# Minibinder mutations against a Halobacteriales ThiS family protein

The target was a ThiS family protein from Halobacteriales.

Target sequence: MCDIDISRSLAARVGAQEAHVGVREGDTVRDVIDRLVDLYGSQVASGMLDGNRLRSDVIAVRNPDTDHESVTADTTLQPGDSLEFHLTSEHEKVSGSA

Starting binder sequence: SLFDNPELAVRVYAAGDPELRRGLLNFVKIRKEFEEEAKRGELSPQERKDIIKNLDEFRDFMRKEGKPALAQVFANLKIRIFGL

A model of the two together, with the target as the first chain:
């Protein structure tokens, strides 16, 4: 099982906020998104994916309680992993002139 | 019409598409949270901007999928929550 959390602002796009989906060793973030599509409809994919990649404004984080590193749609998962999805604007990087 | 009751509108207009109906009912629940936060002035400027953009994207997606009644349900929600 994989626990899924989607930020409130992104959930306004995709129609899902919390979910639990089956995951086998070697499944990817994209496979999880496909399972969310099976649960909530194709707007999940249109809201999160651009082709085979996460949309440029979507960030995925694996195991956010222990790791803050963002992952890609191709990142592999294990049973018991969790995923958090949110918008880049929620972690907007301040770009100063340097 | 059903626009004053978005939960009922979703059940009617998405009845033949159970995956879509499930997702849209979740949308209605999530929107109620945003409506309450907006009434209390608790949405940040960035959250407001992101939610408006995401509502517009969803409306456009429903129109592209040939579901203009559902698109209008969610356009009306944007107007109710944000006065737009």

All structures and binding effects described here were predicted by computation, and none was measured in a laboratory.

## Trial 1: N54I

The binder mutation N54I was predicted to weaken binding, so the starting design remained the current lead. N54, on helix 3, had hydrogen-bonded to the target's S9 backbone and to R13, while packing against A12 and R13. Isoleucine's side chain cannot form those bonds, which may explain why the variant could not be placed reliably on the target.

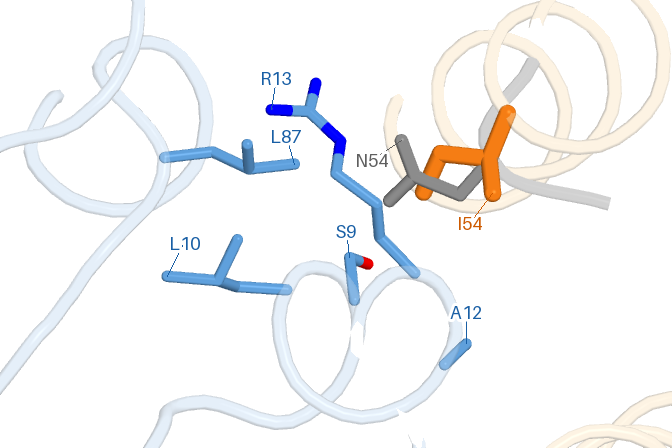
N54I near target S9, A12 and R13, with the old side chain in gray, the new one in orange and target residues in blue. The close-ups each come from a single predicted structure, whose polar contacts are dashed; only those that persist from model to model count as bonds in the text.

## Trial 2: F34V

F34V was expected to hurt binding and was dropped. On binder helix 2, F34 had rested against target R8 and A12. The much shorter valine probably could not cover that surface, although the modelled complex was too uncertain to show its contacts.

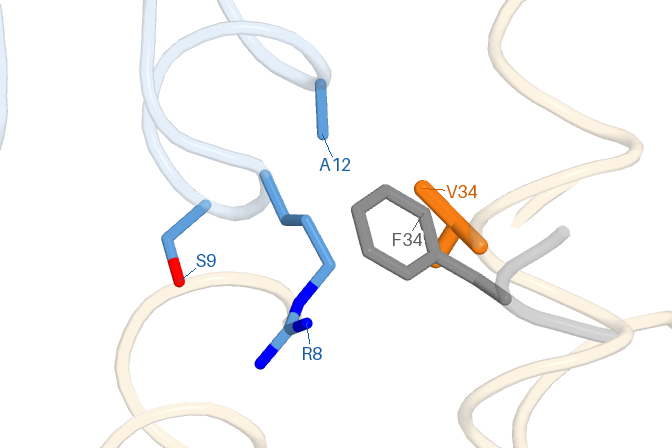
F34V beside target R8, S9 and A12.

## Trial 3: E47Q

E47Q left predicted binding about the same and was not kept. On binder helix 3, E47 had formed a salt bridge with target R8, whereas the neutral glutamine found no lasting partner. Binder E33 picked up a salt bridge to R8, possibly compensating, and binder F34 lost contact with target A12.

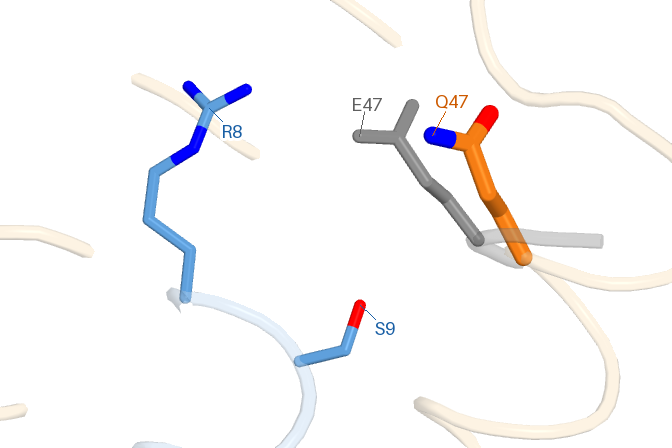
E47Q with target R8 and S9.

## Trial 4: K53V/F61W

The K53V/F61W variant was predicted to bind worse and was set aside. On binder helix 3, K53 had paired with target D57 while lying near the similarly charged R13, and F61 had covered target S42, Q43 and S46. No dependable binding arrangement emerged. The lost salt bridge, the bulkier tryptophan or both could have been responsible.

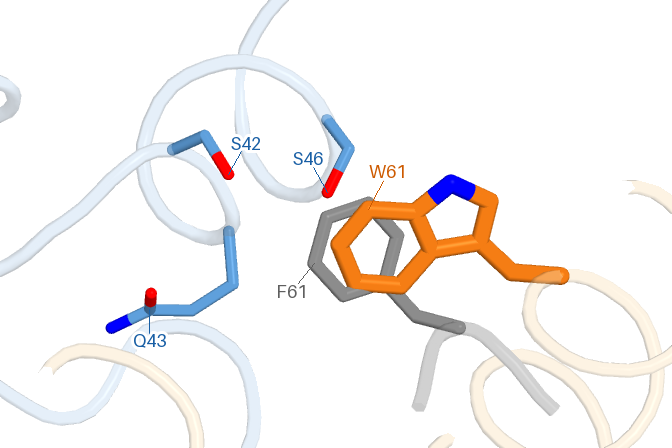
F61W beside target S42, Q43 and S46.

## Trial 5: E57D/F61L

With E57D/F61L, the modelled interaction got weaker, and the current lead stayed unchanged. Binder E57, on helix 3, had formed salt bridges with target R13 and R55. Aspartate keeps the charge but has less reach, while leucine at 61 offers less surface to the target's S42, Q43 and S46. The variant's placement was uncertain, and the two effects could not be separated.

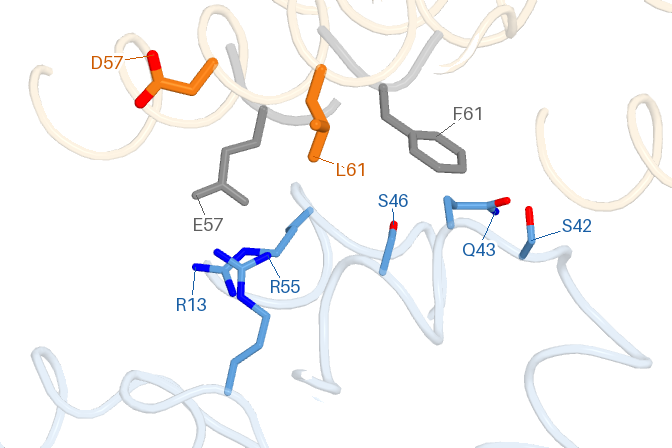
E57D/F61L laid onto the current lead's pose, near target R13, S42, Q43, S46 and R55.

## Trial 6: F27Y/R31F

F27Y/R31F was predicted to bind better and became the current lead. On binder helix 2, F27 had packed against target A12 and G15. Tyrosine kept those contacts, reached target V14 and hydrogen-bonded to the A12 backbone. Neither arginine nor phenylalanine at binder position 31 touched the target consistently. Elsewhere, binder K53 lost both its salt bridge to target D57 and its proximity to R13. The new hydrogen bond was a plausible source of the gain, but the mutations were not tested apart.

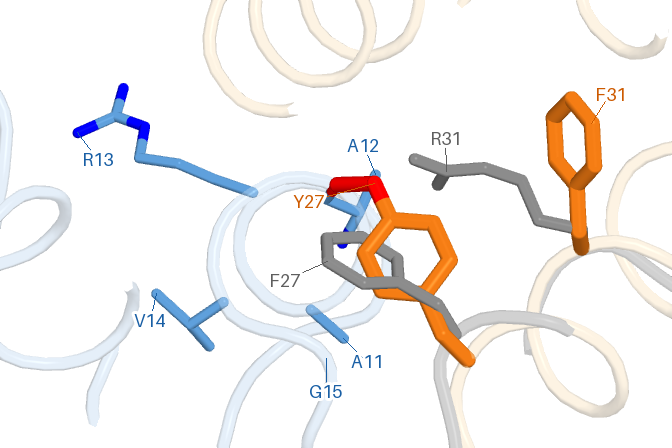
F27Y/R31F with the target stretch from A11 to G15.

## Trial 7: N54I

In the new background, N54I was predicted to bind far more weakly and was rejected. Binder N54 had retained its hydrogen bonds to target R13 and the S9 backbone, and isoleucine again left the complex poorly defined. The added bond from binder Y27 apparently could not substitute for this polar anchor.

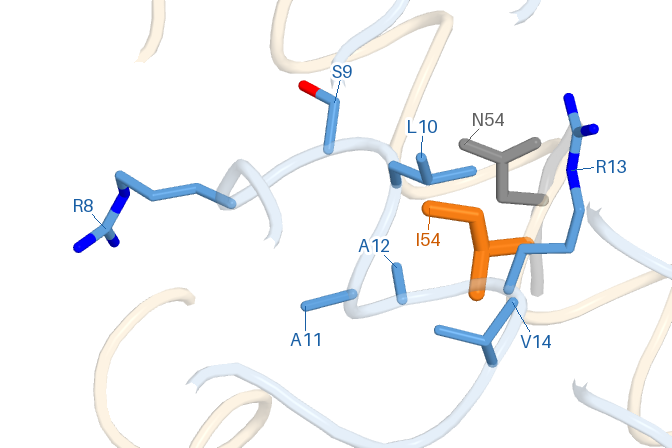
N54I superimposed on the current lead's pose, alongside target residues R8 to V14.

## Trial 8: N54W/F61T

N54W/F61T was predicted to destabilize the complex and was discarded. Tryptophan is much larger than asparagine and was unlikely to reproduce its hydrogen bonds to target S9 and R13. Threonine meanwhile removed the binder's ring from target S42, Q43 and S46. With no trustworthy structure for the variant, either mutation could have accounted for the loss.

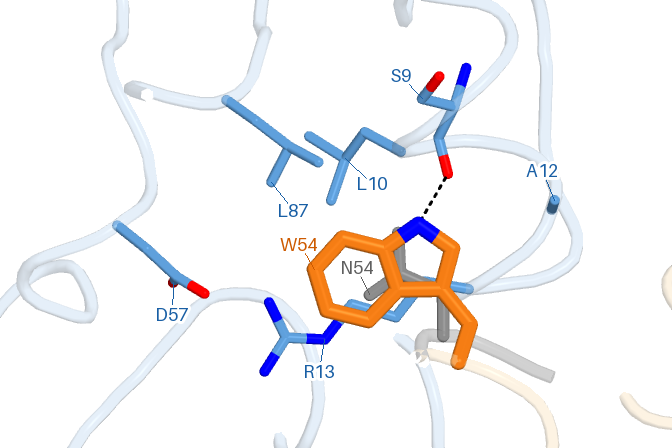
N54W among target S9, A12, R13, D57 and L87.

## Trial 9: E47L/N54L

The modelled interaction got much weaker with E47L/N54L, and neither mutation was kept. In the current lead, binder E47 only grazed target S9, whereas N54 hydrogen-bonded to target S9 and R13. The double leucine variant had no well-defined position on the target. Given the N54I results, losing the asparagine was the likelier cause, though E47L may have contributed.

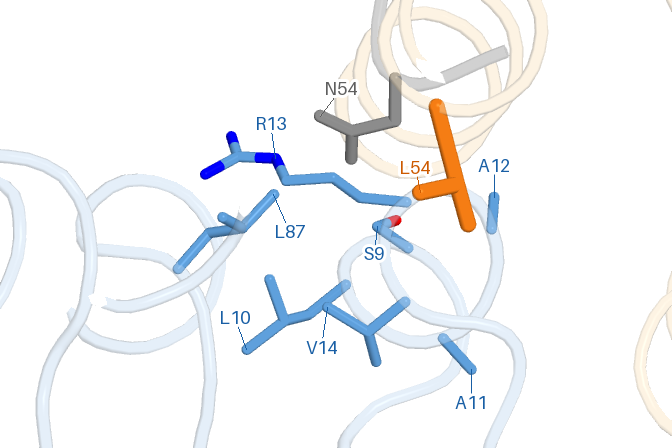
N54L overlaid on the current lead's pose, with target residues S9 to V14 and L87.

## Trial 10: E37K/D50G

E37K/D50G was predicted to bind far worse and was dropped. On binder helix 2, E37 had formed a salt bridge with target R8, which lysine would tend to repel. On helix 3, D50 had packed against target L87 and hydrogen-bonded to S89. Glycine removes that side chain and can also loosen a helix. These explanations remained inferences, since the variant could not be positioned with confidence.

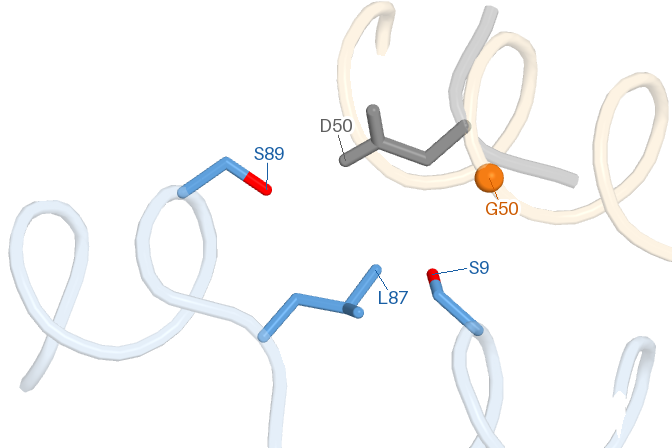
D50G laid onto the current lead's pose, near target S9, L87 and S89.

## Trial 11: E33M/F58Y

E33M/F58Y was expected to hurt binding and was not carried forward. Binder E33, on helix 2, had made only glancing contact with target R8 and Q17, while F58, on helix 3, lay against target Q43. Methionine removed a negative charge near the arginine, and tyrosine added a hydroxyl that may have been hard to accommodate. The resulting model was too uncertain to support either account.

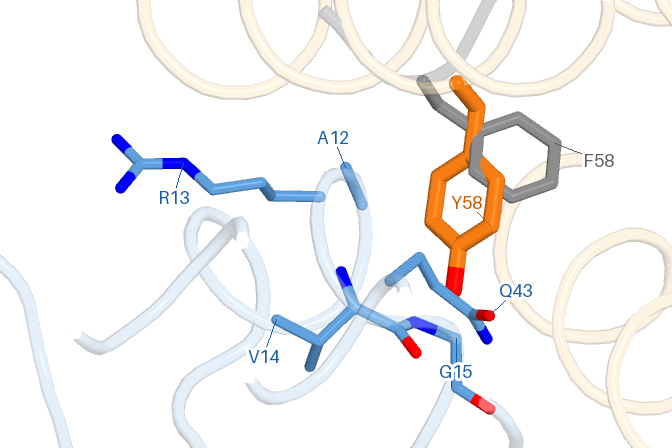
F58Y superimposed on the current lead's pose, with target residues A12 to G15 and Q43.

## Trial 12: Y27S

Y27S was predicted to bind far more tightly and became the current lead, with R31F retained. Binder Y27 had hydrogen-bonded to the target's A12 backbone and packed against A12, V14 and G15. Serine gave up that packing but bonded to the backbones of both A12 and G15.

Along helix 2, binder N26 gained packing against target G15, I30 against target A12, and F34 against target S9. Binder N54 lost its packing against A12. The pattern suggested that a short side chain with a hydroxyl let the helix settle closer while still engaging the target backbone.

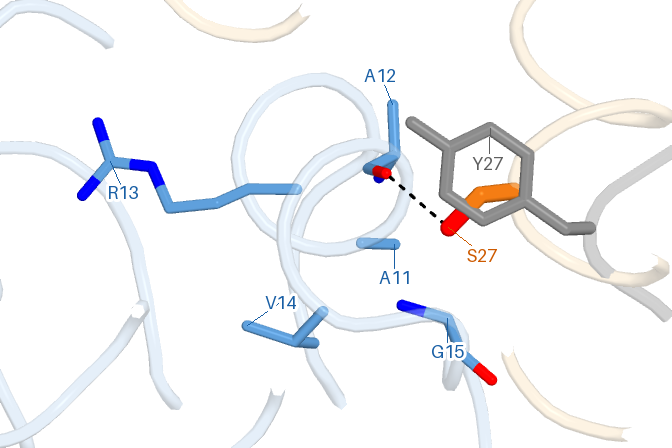
Y27S beside target residues A11 to G15.

## Trial 13: I30Y

I30Y was predicted to bind more weakly and was rejected. On binder helix 2, I30 had touched target A11 and A12. Tyrosine kept both and extended to G15 and A16, while binder E47 gained a salt bridge with target R8. These added contacts did not explain the loss, although a large ring may have compromised the fit of the helix.

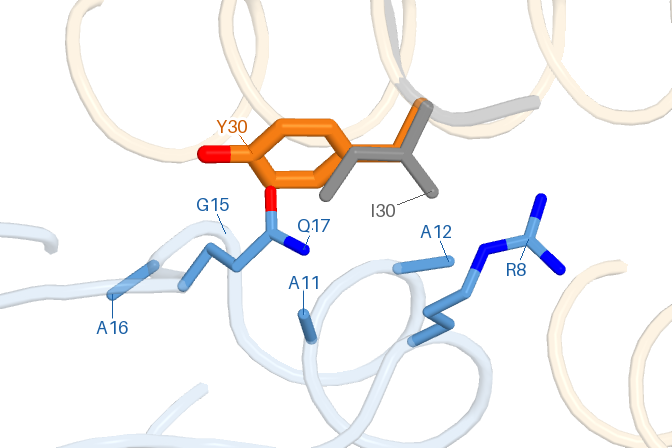
I30Y with target A11, A12, G15 and A16.

## Trial 14: E19P/F58L

E19P/F58L was predicted to stabilize the complex, and both mutations entered the current lead. Early in binder helix 2, E19 had rested against target L39, whereas proline contacted D38 and Y40. Leucine at 58 preserved the phenylalanine's contacts with target R13 and Q43, and binder L24 also came to rest on Q43. Proline can suit the start of a helix, and here it removed a negative charge near the acidic D38. The smaller leucine may also have eased packing, so neither mutation could be credited alone.

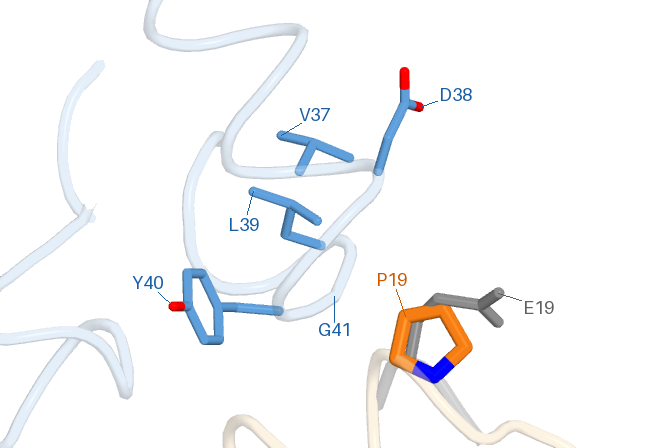
E19P next to target residues V37 to G41.

## Trial 15: I51Q

I51Q made no clear difference to predicted binding and was not adopted. On binder helix 3, isoleucine's packing against target S9 gave way to a hydrogen bond from glutamine to the same residue. Binder I30 also gained contact with target R8. The new bond may have only repaid the lost packing and the cost of drawing an amide out of water.

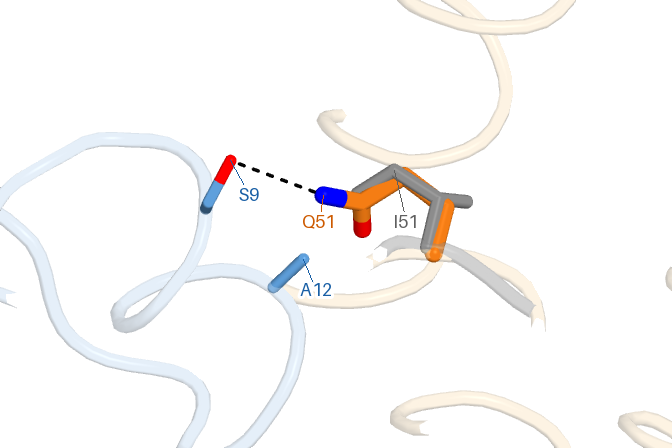
I51Q near target S9 and A12.

## Trial 16: I30D/S44W

The I30D/S44W variant was predicted to bind about as well as the current lead, which stayed in place. Aspartate at binder position 30 kept contact with target A12, lost A11 and hydrogen-bonded to Q17, while binder F34 lost its packing against target S9. Position 44, in a binder loop, had no persistent target contact as either residue. The gains and losses may have cancelled.

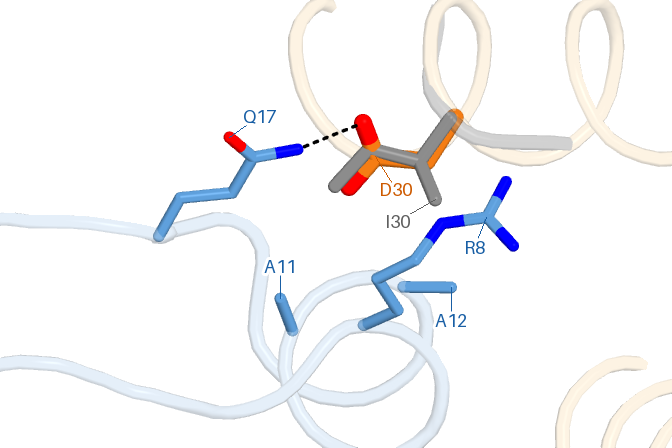
I30D with target R8, A11, A12 and Q17.

## Trial 17: I51L

With I51L, the modelled interaction was about as strong as before, and isoleucine was retained. Leucine no longer packed against target S9 and only brushed A12. Together with I51Q, this suggested that the packing at binder position 51 contributed little.

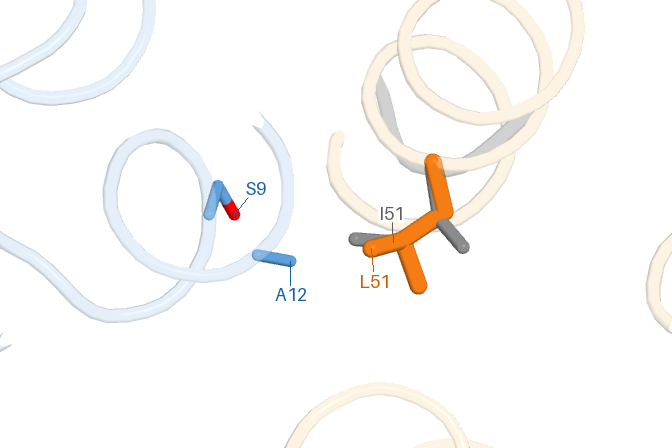
I51L beside target S9 and A12.

## Trial 18: K53N/M62T

K53N/M62T was expected neither to help nor to hurt, and was not kept. In the current lead, binder K53 again formed a salt bridge with target D57, but sat near the positive R13 and R55. Asparagine barely reached R13 and removed both attraction and repulsion, perhaps an even trade. Further along binder helix 3, threonine lost M62's faint contact with target Q43. Binder E57 gained packing against target R13.

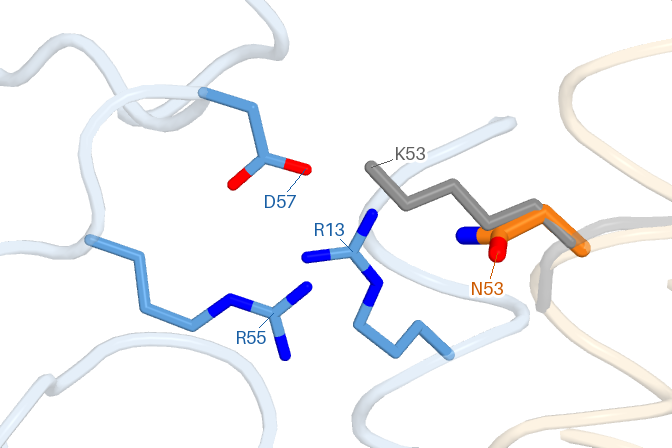
K53N among target R13, R55 and D57.

## Trial 19: N26M

N26M left predicted binding essentially unchanged and was not adopted. On binder helix 2, N26 had both packed against target G15 and hydrogen-bonded to its backbone. Methionine kept only the packing, so that bond appeared dispensable, perhaps because binder S27 also engaged G15.

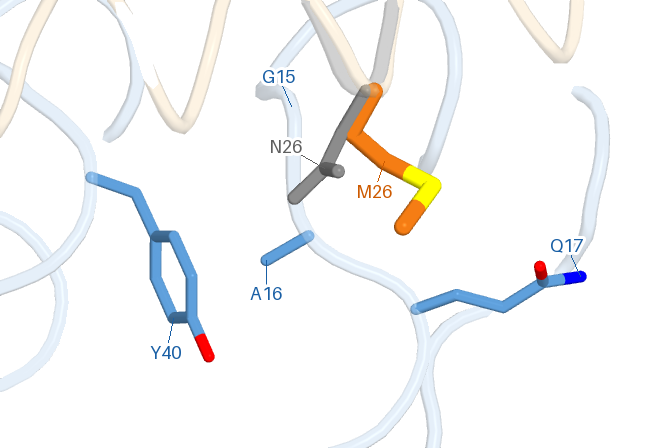
N26M near target G15, A16, Q17 and Y40.

## E19P/F27S/R31F/F58L

The best design overall was the lead from trial 14. It differed from the starting design by E19P/F27S/R31F/F58L and was predicted to bind far better, with a confidently modelled interface.

Final binder sequence: SLFDNPELAVRVYAAGDPPLRRGLLNSVKIFKEFEEEAKRGELSPQERKDIIKNLDELRDFMRKEGKPALAQVFANLKIRIFGL

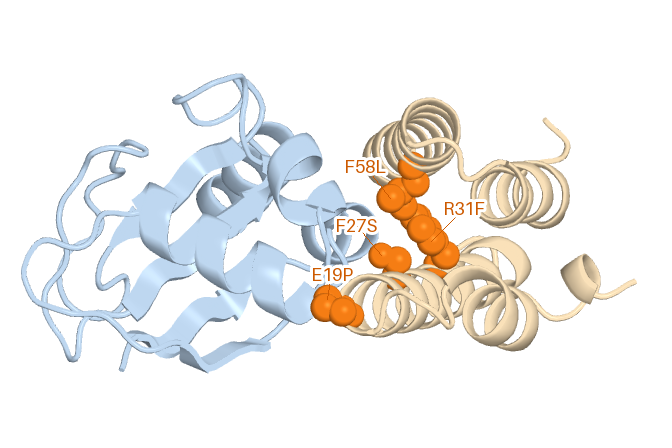
The whole final complex, with the target in pale blue, the binder in pale orange and the side chains of E19P/F27S/R31F/F58L as orange spheres.

## What the predictions favored

The predictions favored compact polar side chains that hydrogen-bonded to the target backbone between S9 and G15. At binder position 27, serine was far better than tyrosine. At position 54, every variant that replaced asparagine with a hydrophobic residue fared worse.

Around these anchors, binder F34 packed against target R8 and S9, and was preferred to valine. Binder F61 covered target S42, Q43 and S46. Acidic side chains met the target's arginines, with binder E33 and E37 at R8 and binder E57 at R13 and R55, while binder D50 bonded to target S89. Variants altering E37, D50, E57 or F61 were all predicted to bind worse, though each carried two mutations. Proline at 19 and leucine at 58 were favored as a pair. Binder F31 touched target A12 in the final model, but its own contribution was never isolated.

Binder positions 26, 47, 51 and 53 each tolerated at least one substitution, and position 30 accepted aspartate in a double mutant. The predictions argued against aromatic bulk at 27 or 30, shrinking the rings at 34 or 61, reversing the charge that faced target R8 and, most consistently, giving up N54 for a hydrophobic side chain.